Student: The target is Nonstructural protein.
Target sequence: MIYFIYAIYDRISGTYTEPHLEYNDGCAQRWFESILNGSKFRHSDFDLIQLGEYNVNTGALVPLKQKEVIMVGADNG
Starting nanobody: QVQLVESGGGSVQAGGSLRLSCAASGRTDSIKLMAWFRQAPGKERENVAVIRWKEDIPYYAESVKGRFTISRDNAKNTVYLQMNSLKPEDTAVYYCAAQKSRFGRLFRPESYDYWGQGTQVTVSS

Here is the predicted structure of the unmutated complex.
């Protein structure tokens, strides 16, 4: 079973959140929106990034060859 | 309907510079992202740069960071690609693309709804 590894990139601080495992992009998107909706910061400062994969059966952690921007934060829309 | 028209391609020696333009027309108010892609002969189309249209926030492929700059002119509905320190490896057809959604993989061609016809860039050694 493969989980995907996501993080939220904060363009202002230049840092990523702790990694967060989700089953797919849709779950990650829901998580991203939930975090942004609870935040006092501008949503447009943040990107949802996919970093890699995690195999729960083998414990293998495999980074993506290139990070993917899955979704960008938007203010009011 | 959105139309994209690229211009500014040409031939240049290695180390030189070119500036590409992409003029957008039609229903441009729905555009969230604009991007430059390129395709060299025998290779797949690859992302070069993306810009968030309203926020003016750029993203770059690692192979062009520090050499290329994506920018926009909001008044002209135009996006630019300033290409400096050009290398023979930059030789390709360059395409402008636009996307109406902030969801989808920004660096993947299949996420983009509208495409220009392309402009050839040739860098000789």
Every structure and every binding verdict here is computed, not measured in a laboratory.

Student: Trial 1 is R102H. Counting straight along the nanobody chain, R102 sits in CDR3. Its backbone pairs with that of V72 on a target strand, while its side chain hydrogen-bonds to V72's backbone and packs against V72 and A74. What does histidine do?

Tutor: The mutation is predicted to be tolerated, with no real change, so the starting design remains the incumbent. H102 keeps the backbone pairing and the packing on V72 and A74, but loses the side-chain hydrogen bond. Perhaps the contacts that remain are enough here.

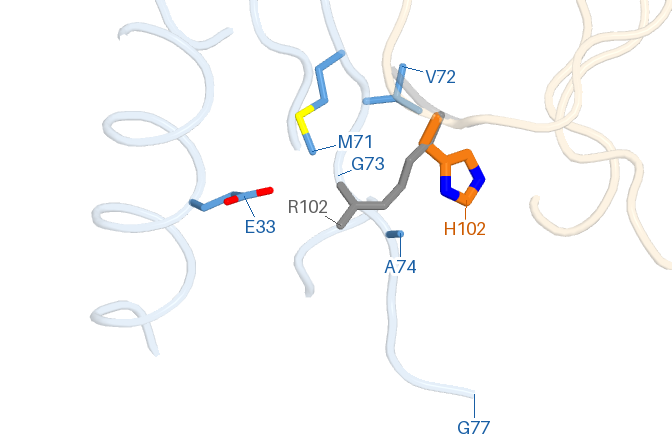
R102H in close-up, with the old side chain gray, the new one orange and target residues, including V72 and A74, blue. In every panel, a dashed line is a polar contact in that particular model; the description keeps to bonds found in a majority of the models.

Student: Trial 2 is G104M, also in CDR3. G104 has no side chain to offer, but its backbone hydrogen-bonds with the backbone of the target's I70. How does methionine fare?

Tutor: The calculation is neutral, and the incumbent stands. M104 loses the backbone bond and only grazes V69 and I70, while the neighboring F103 no longer packs on Q29. The contacts don't explain why these losses cost so little.

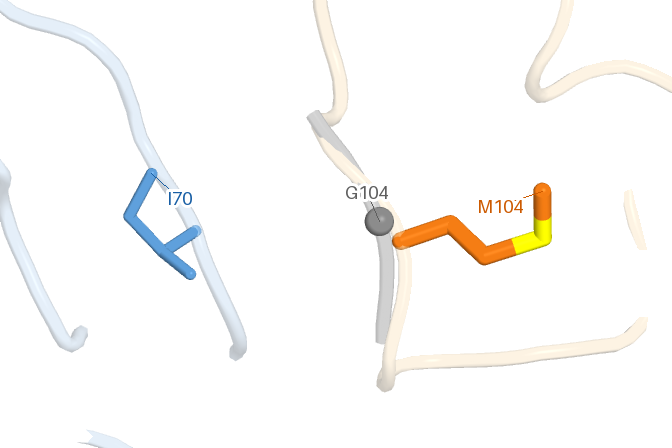
G104M in close-up, beside I70 of the target.

Student: Trial 3 makes two CDR3 mutations together, L106I and F107Y. L106 pairs with V69 through its backbone and packs on V69 and V72; F107 packs on V69. What happens?

Tutor: The pair is favored by the calculation, so both mutations are carried forward. I106 keeps the backbone pairing and its packing on V69 but gives up V72, and Y107 still packs on V69. Elsewhere, R102 gains M71 and Y59 loses V69. The contacts don't clearly account for the gain, and nothing here shows which mutation earns it.

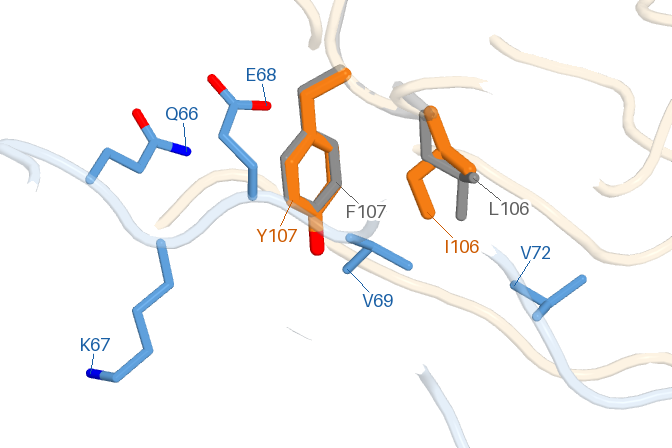
L106I and F107Y in close-up, with V69, V72 and E68 among the target residues drawn.

Student: Trial 4 returns to position 104 with G104S. The glycine still has its backbone bond with I70. Does serine suit the spot?

Tutor: It is predicted to be tolerated, with no meaningful difference, and the incumbent holds. S104 loses that bond and lightly touches Q29, V69, I70 and M71. F103's backbone gains a hydrogen bond to Q29, though its side chain stops packing on D25 and Q29, and R102 loses M71. Since methionine is tolerated as well, the interface seems not to depend heavily on this one backbone bond.

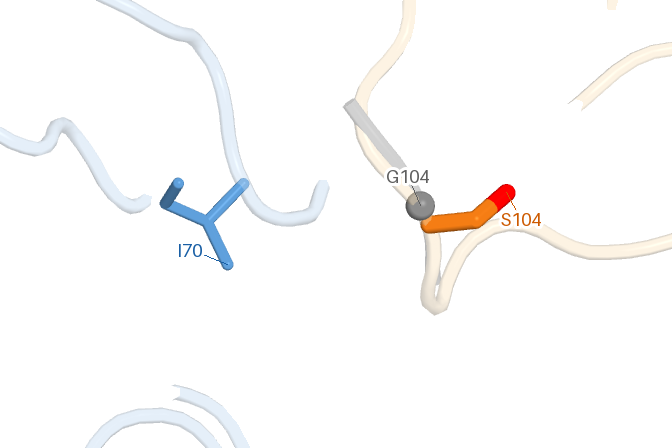
G104S in close-up, beside I70 of the target.

Student: Trial 5 is R108Y, near the end of the CDR3 contact region. R108 forms a salt bridge with E68 on a target strand. What if tyrosine replaces it?

Tutor: This one is disfavored by the calculation, so arginine stays. Y108 only skims E68, although Y59 regains packing on V69. The likely reason is charge: neutral tyrosine cannot form a salt bridge with the acidic E68.

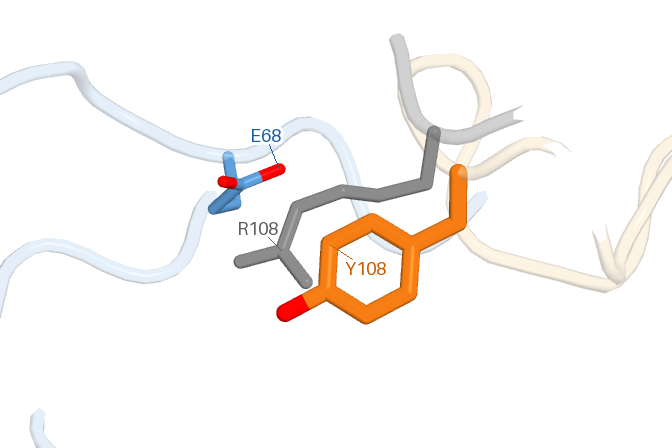
R108Y in close-up, beside E68 of the target.

Student: Trial 6 is R105K, again in CDR3. R105 forms a salt bridge with D25 on a target helix, hydrogen-bonds to Q50 and packs on I70. Both side chains are positively charged, so does the swap matter?

Tutor: It is predicted to be advantageous, and K105 joins the incumbent. The lysine keeps the salt bridge with D25 and the packing on I70, loses Q50 and now packs on E68; F103 also picks up G26. A plausible reading is that the positive charge still serves D25 while lying close to a second acid, E68.

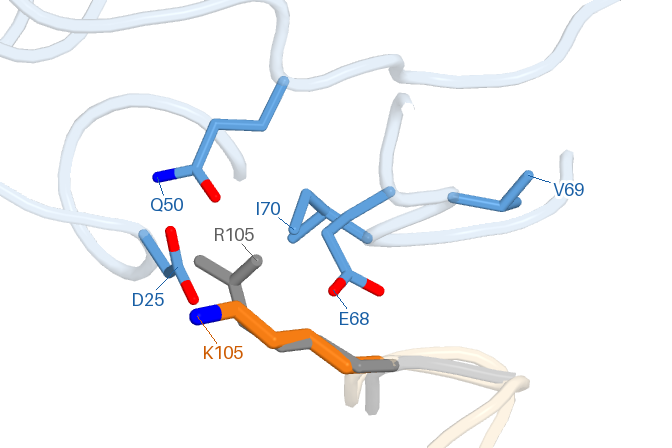
R105K in close-up, among D25, Q50, E68 and I70 of the target.

Student: Trial 7 is Q99M. Q99 lies early in CDR3 and has no steady contact with the target. Can a mutation there have any effect?

Tutor: Yes: it is favored by the calculation, and M99 is carried forward. Methionine makes no steady target contact either, and R102 loses M71 while F103 loses G26. The contacts therefore don't explain the improvement.

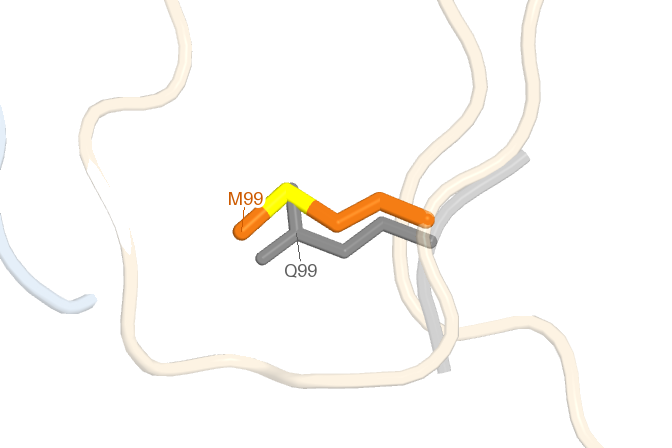
Q99M in close-up, with no target residue near enough to be drawn.

Student: Trial 8 is R102K. In the present incumbent, R102 pairs with V72 through its backbone, its side chain hydrogen-bonds to the backbones of V72 and G77, and it packs on V72, A74 and G77. Is lysine an adequate stand-in?

Tutor: The mutation is predicted to be damaging, so R102 remains. K102 keeps the backbone pairing but packs only on A74, and K105 loses its salt bridge with D25. Positive charge alone seems insufficient; the lost packing on V72, which histidine retained in its own trial, may be part of the cost.

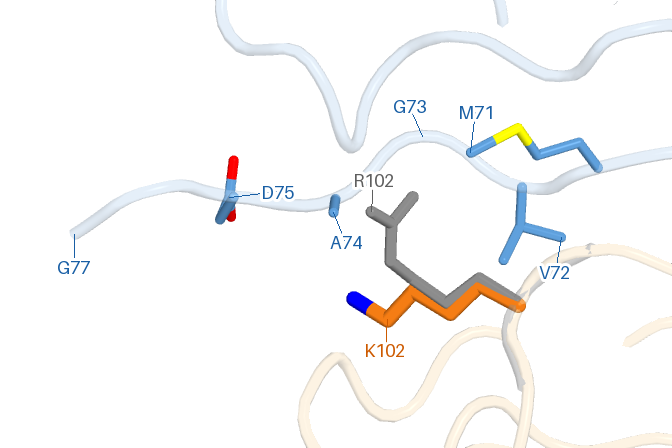
R102K in close-up, with V72, A74 and G77 among the target residues drawn.

Student: Trial 9 is F103S. The CDR3 phenylalanine packs on D25, Q29, I70 and M71. What happens when a small polar side chain takes its place?

Tutor: The result is about level, so the incumbent is unchanged. S103 packs only on M71, and K105 loses its salt bridge with D25, but R102 gains one with E33. That new charge pair may offset some of what is lost.

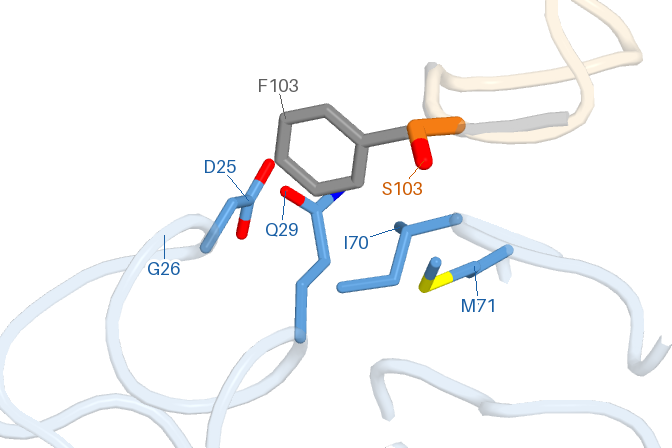
F103S in close-up, among D25, Q29, I70 and M71 of the target.

Student: Trial 10 is R108L, at the position whose arginine bridges to E68. How does a greasy side chain do?

Tutor: It is strongly disfavored by the calculation, and R108 stays. L108 makes only slight contact with E68. As with tyrosine, the likely problem is a neutral side chain where E68 calls for positive charge.

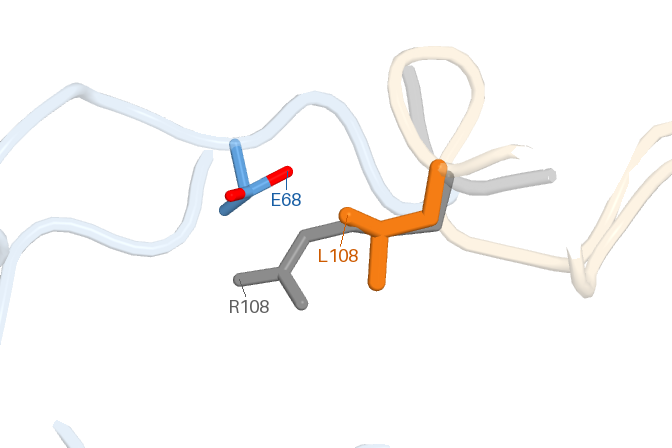
R108L in close-up, beside E68 of the target.

Student: Trial 11 is I106W. The incumbent's isoleucine pairs with V69 through its backbone and packs on it. Would a much larger side chain be useful?

Tutor: It is predicted to be severely damaging, so I106 is kept. Yet W106 retains the backbone pairing and packs on both V69 and V72, and K105 gains a hydrogen bond to Q50, while R52 loses its packing on S44. The listed contacts look healthy, so the cause is uncertain; tryptophan's bulk may simply fit poorly.

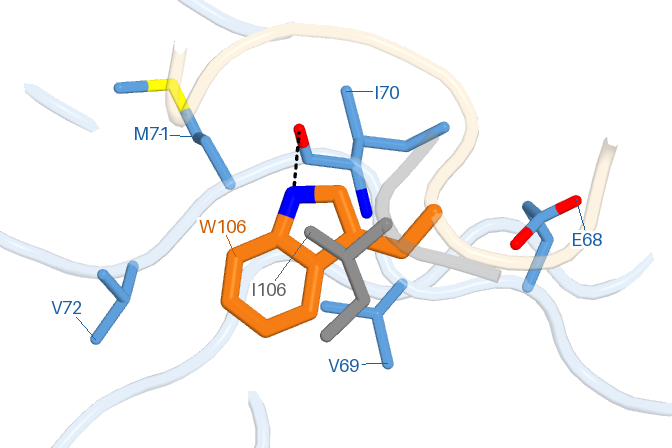
I106W in close-up, with V69 and V72 among the target residues drawn.

Student: Trial 12 moves to CDR2 with D56G. D56 has no steady target contact. Does removing its side chain register?

Tutor: Barely, if at all: the mutation is predicted to be tolerated, and the incumbent stands. G56 makes no steady contact either, though Y59 gains a hydrogen bond to R11. A side chain that wasn't engaging the target is probably easy to spare.

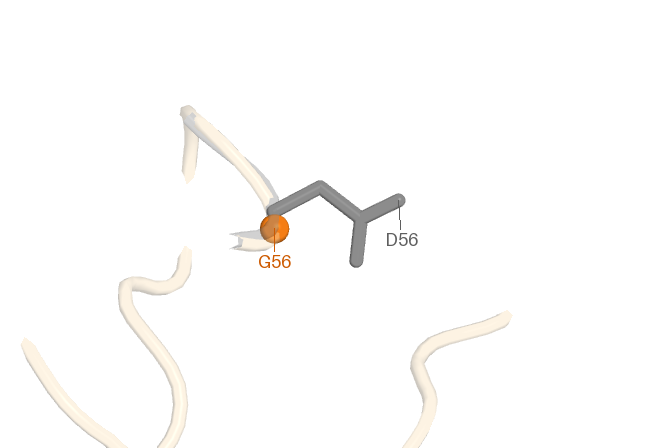
D56G in close-up, with no target residue near enough to be drawn.

Student: Trial 13 is R52E, which reverses a charge in CDR2. R52 forms a salt bridge with D47, hydrogen-bonds through its side chain to the backbones of S44 and G73, and packs on S44 and V72. It also lies near R11, a like charge. What does glutamate do?

Tutor: The calculation sees no real difference, so R52 stays in the incumbent. E52 keeps only the packing on V72. Y59 gains V72, while R102 loses its side-chain bond and packing there. Relief from the like charge of R11 may compensate for losing the bridge to D47.

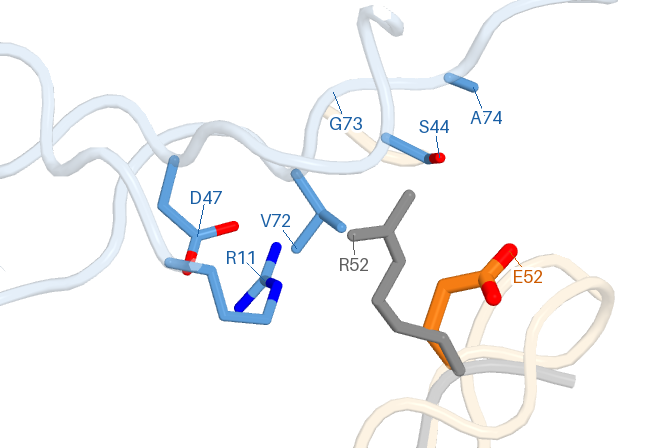
R52E in close-up, with R11, S44, D47 and V72 among the target residues drawn.

Student: Trial 14 is Y59Q, also in CDR2. Y59 hydrogen-bonds to D47 and packs on it. Can glutamine, another polar side chain, take over?

Tutor: It is disfavored by the calculation, and tyrosine stays. Q59 loses D47 and merely brushes V69. R102 gains M71, but R52 loses S44 and K105 loses its salt bridge with D25. Losing the D47 contact probably contributes.

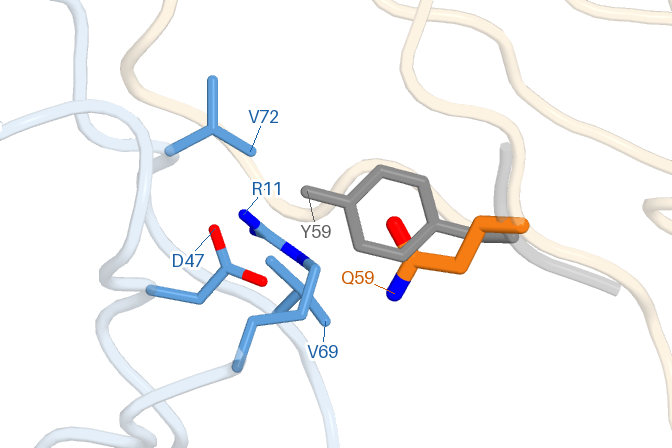
Y59Q in close-up, among R11, D47, V69 and V72 of the target.

Student: Trial 15 is Y59W, which starts from the same D47 contacts but keeps an aromatic ring. Is that enough?

Tutor: No, the mutation is predicted to be damaging, and Y59 remains. W59 packs on V72 instead and gives up D47 entirely. Together with the glutamine result, this suggests that the polar contact with D47 matters, not aromaticity alone.

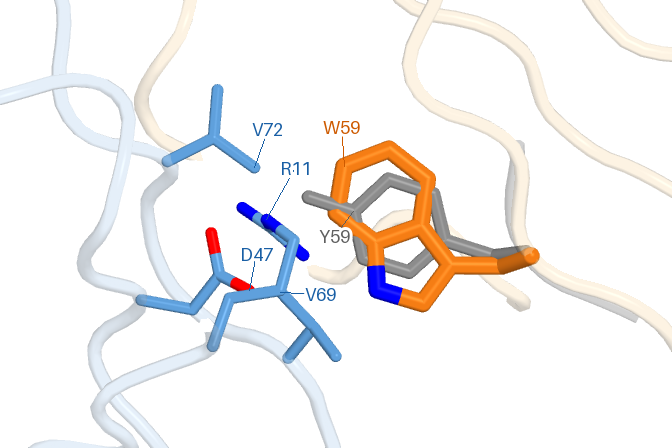
Y59W in close-up, among R11, D47, V69 and V72 of the target.

Student: Trial 16 is F103L. The phenylalanine packs on D25, Q29, I70 and M71. Leucine is hydrophobic too, so how does it compare?

Tutor: It is heavily disfavored by the calculation, so F103 is retained. L103 still packs on Q29 and M71 but loses D25 and I70, and K105 loses its salt bridge with D25. The missing aromatic ring may matter, but the contacts don't show why leucine does so much worse than serine.

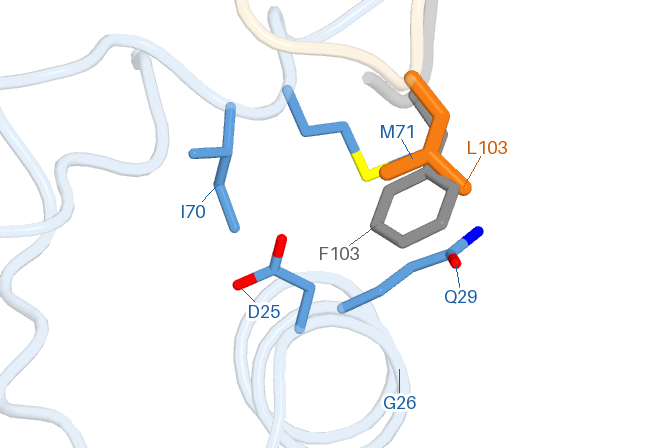
F103L in close-up, among D25, Q29, I70 and M71 of the target.

Student: Trial 17 combines two CDR2 mutations, R52F and Y59N. R52 has its bridge to D47, its bonds to the S44 and G73 backbones and its packing on S44 and V72; Y59 bonds to and packs on D47. What does the pair do?

Tutor: Together they are predicted to be severely damaging, and neither is adopted. F52 packs only on V72, N59 hardly meets V69, and R102 loses its backbone pairing with V72. Both side chains that engaged D47 are gone, which may hurt, but the trial cannot divide the blame.

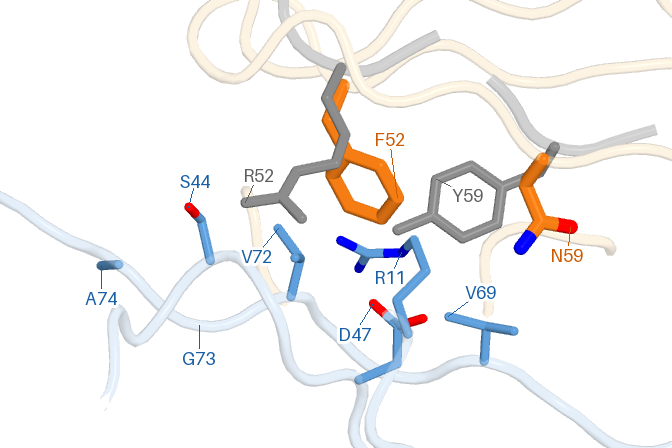
R52F and Y59N in close-up, with D47, S44, V69 and V72 among the target residues drawn.

Student: Trial 18 is F103D, putting a negative charge where the phenylalanine packs on D25, Q29, I70 and M71. What is the verdict?

Tutor: It is very strongly disfavored by the calculation, and F103 stays. D103 packs only on M71, and R52 loses S44. R102 gains a salt bridge with E33, as it did with serine, but that doesn't rescue the design. Placing an acid near the target's own D25 is a likely reason.

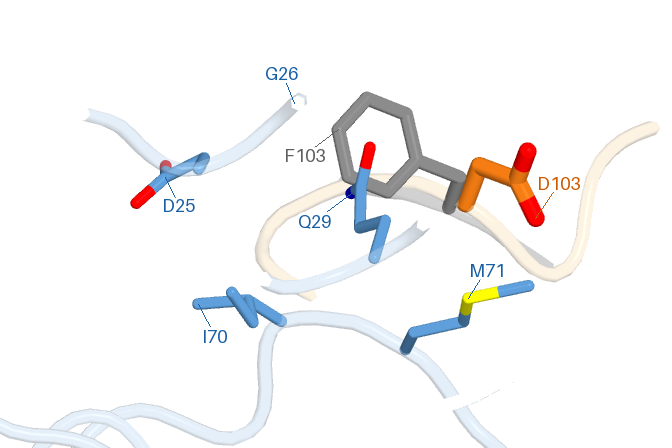
F103D in close-up, among D25, Q29, I70 and M71 of the target.

Student: Trial 19 pairs E55Y with I57E, both in CDR2. E55 only lightly touches S44 and A74, while I57 packs on R11. Where does this leave the design?

Tutor: About where it was: the pair is predicted to be tolerated, and the incumbent is unchanged. Y55 packs on S44 and A74, and its side chain hydrogen-bonds to D75's backbone; E57 still packs on R11. L33 and Y59 gain V72, and Y59 also bonds to R11, but R52 loses S44 and its bridge to D47. Gains and losses may roughly cancel, with the two mutations inseparable.

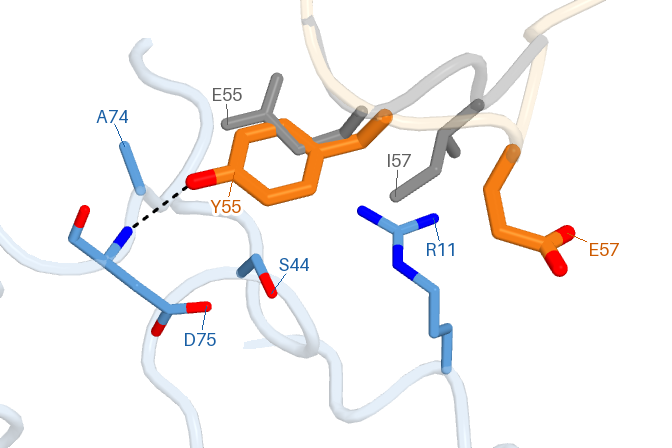
E55Y and I57E in close-up, among R11, S44, A74 and D75 of the target.

Student: Which design is the overall best, then?

Tutor: The incumbent carrying L106I, F107Y, R105K and Q99M. It is predicted to be far better than the start, with a confidently modelled interface.
Final design: QVQLVESGGGSVQAGGSLRLSCAASGRTDSIKLMAWFRQAPGKERENVAVIRWKEDIPYYAESVKGRFTISRDNAKNTVYLQMNSLKPEDTAVYYCAAMKSRFGKIYRPESYDYWGQGTQVTVSS

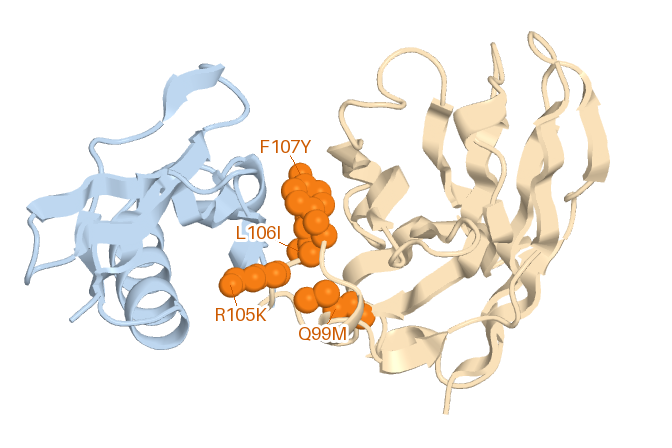
The whole final complex, with the target pale blue, the binder pale orange and the side chains that differ from the start shown as orange spheres.

Student: What does this target want from a binder?

Tutor: The predictions favor a CDR3 that runs along the target strand from V69 to V72, with charged side chains reaching the acids beside it. Position 108 wants a positive charge for E68; neutral tyrosine and leucine are both disfavored. Position 105 also suits a positive charge, near D25, with lysine favored over arginine. At 102, arginine is the safe choice: histidine is tolerated in the starting design, but lysine is disfavored later. Position 103 is best left as phenylalanine, avoiding leucine and especially aspartate, though serine is unexpectedly tolerated.

At 106, isoleucine works and tryptophan should be avoided, but the benefit of I106 cannot be separated from that of Y107. In CDR2, keep tyrosine at 59 for D47, since glutamine and tryptophan both lose that contact and fare worse.

Other positions are more forgiving. Position 104 accepts methionine or serine, 52 accepts glutamate, 56 accepts glycine, and the E55Y and I57E pair is tolerated together. Finally, M99 is favored without touching the target, a reminder that contacts alone don't explain every prediction.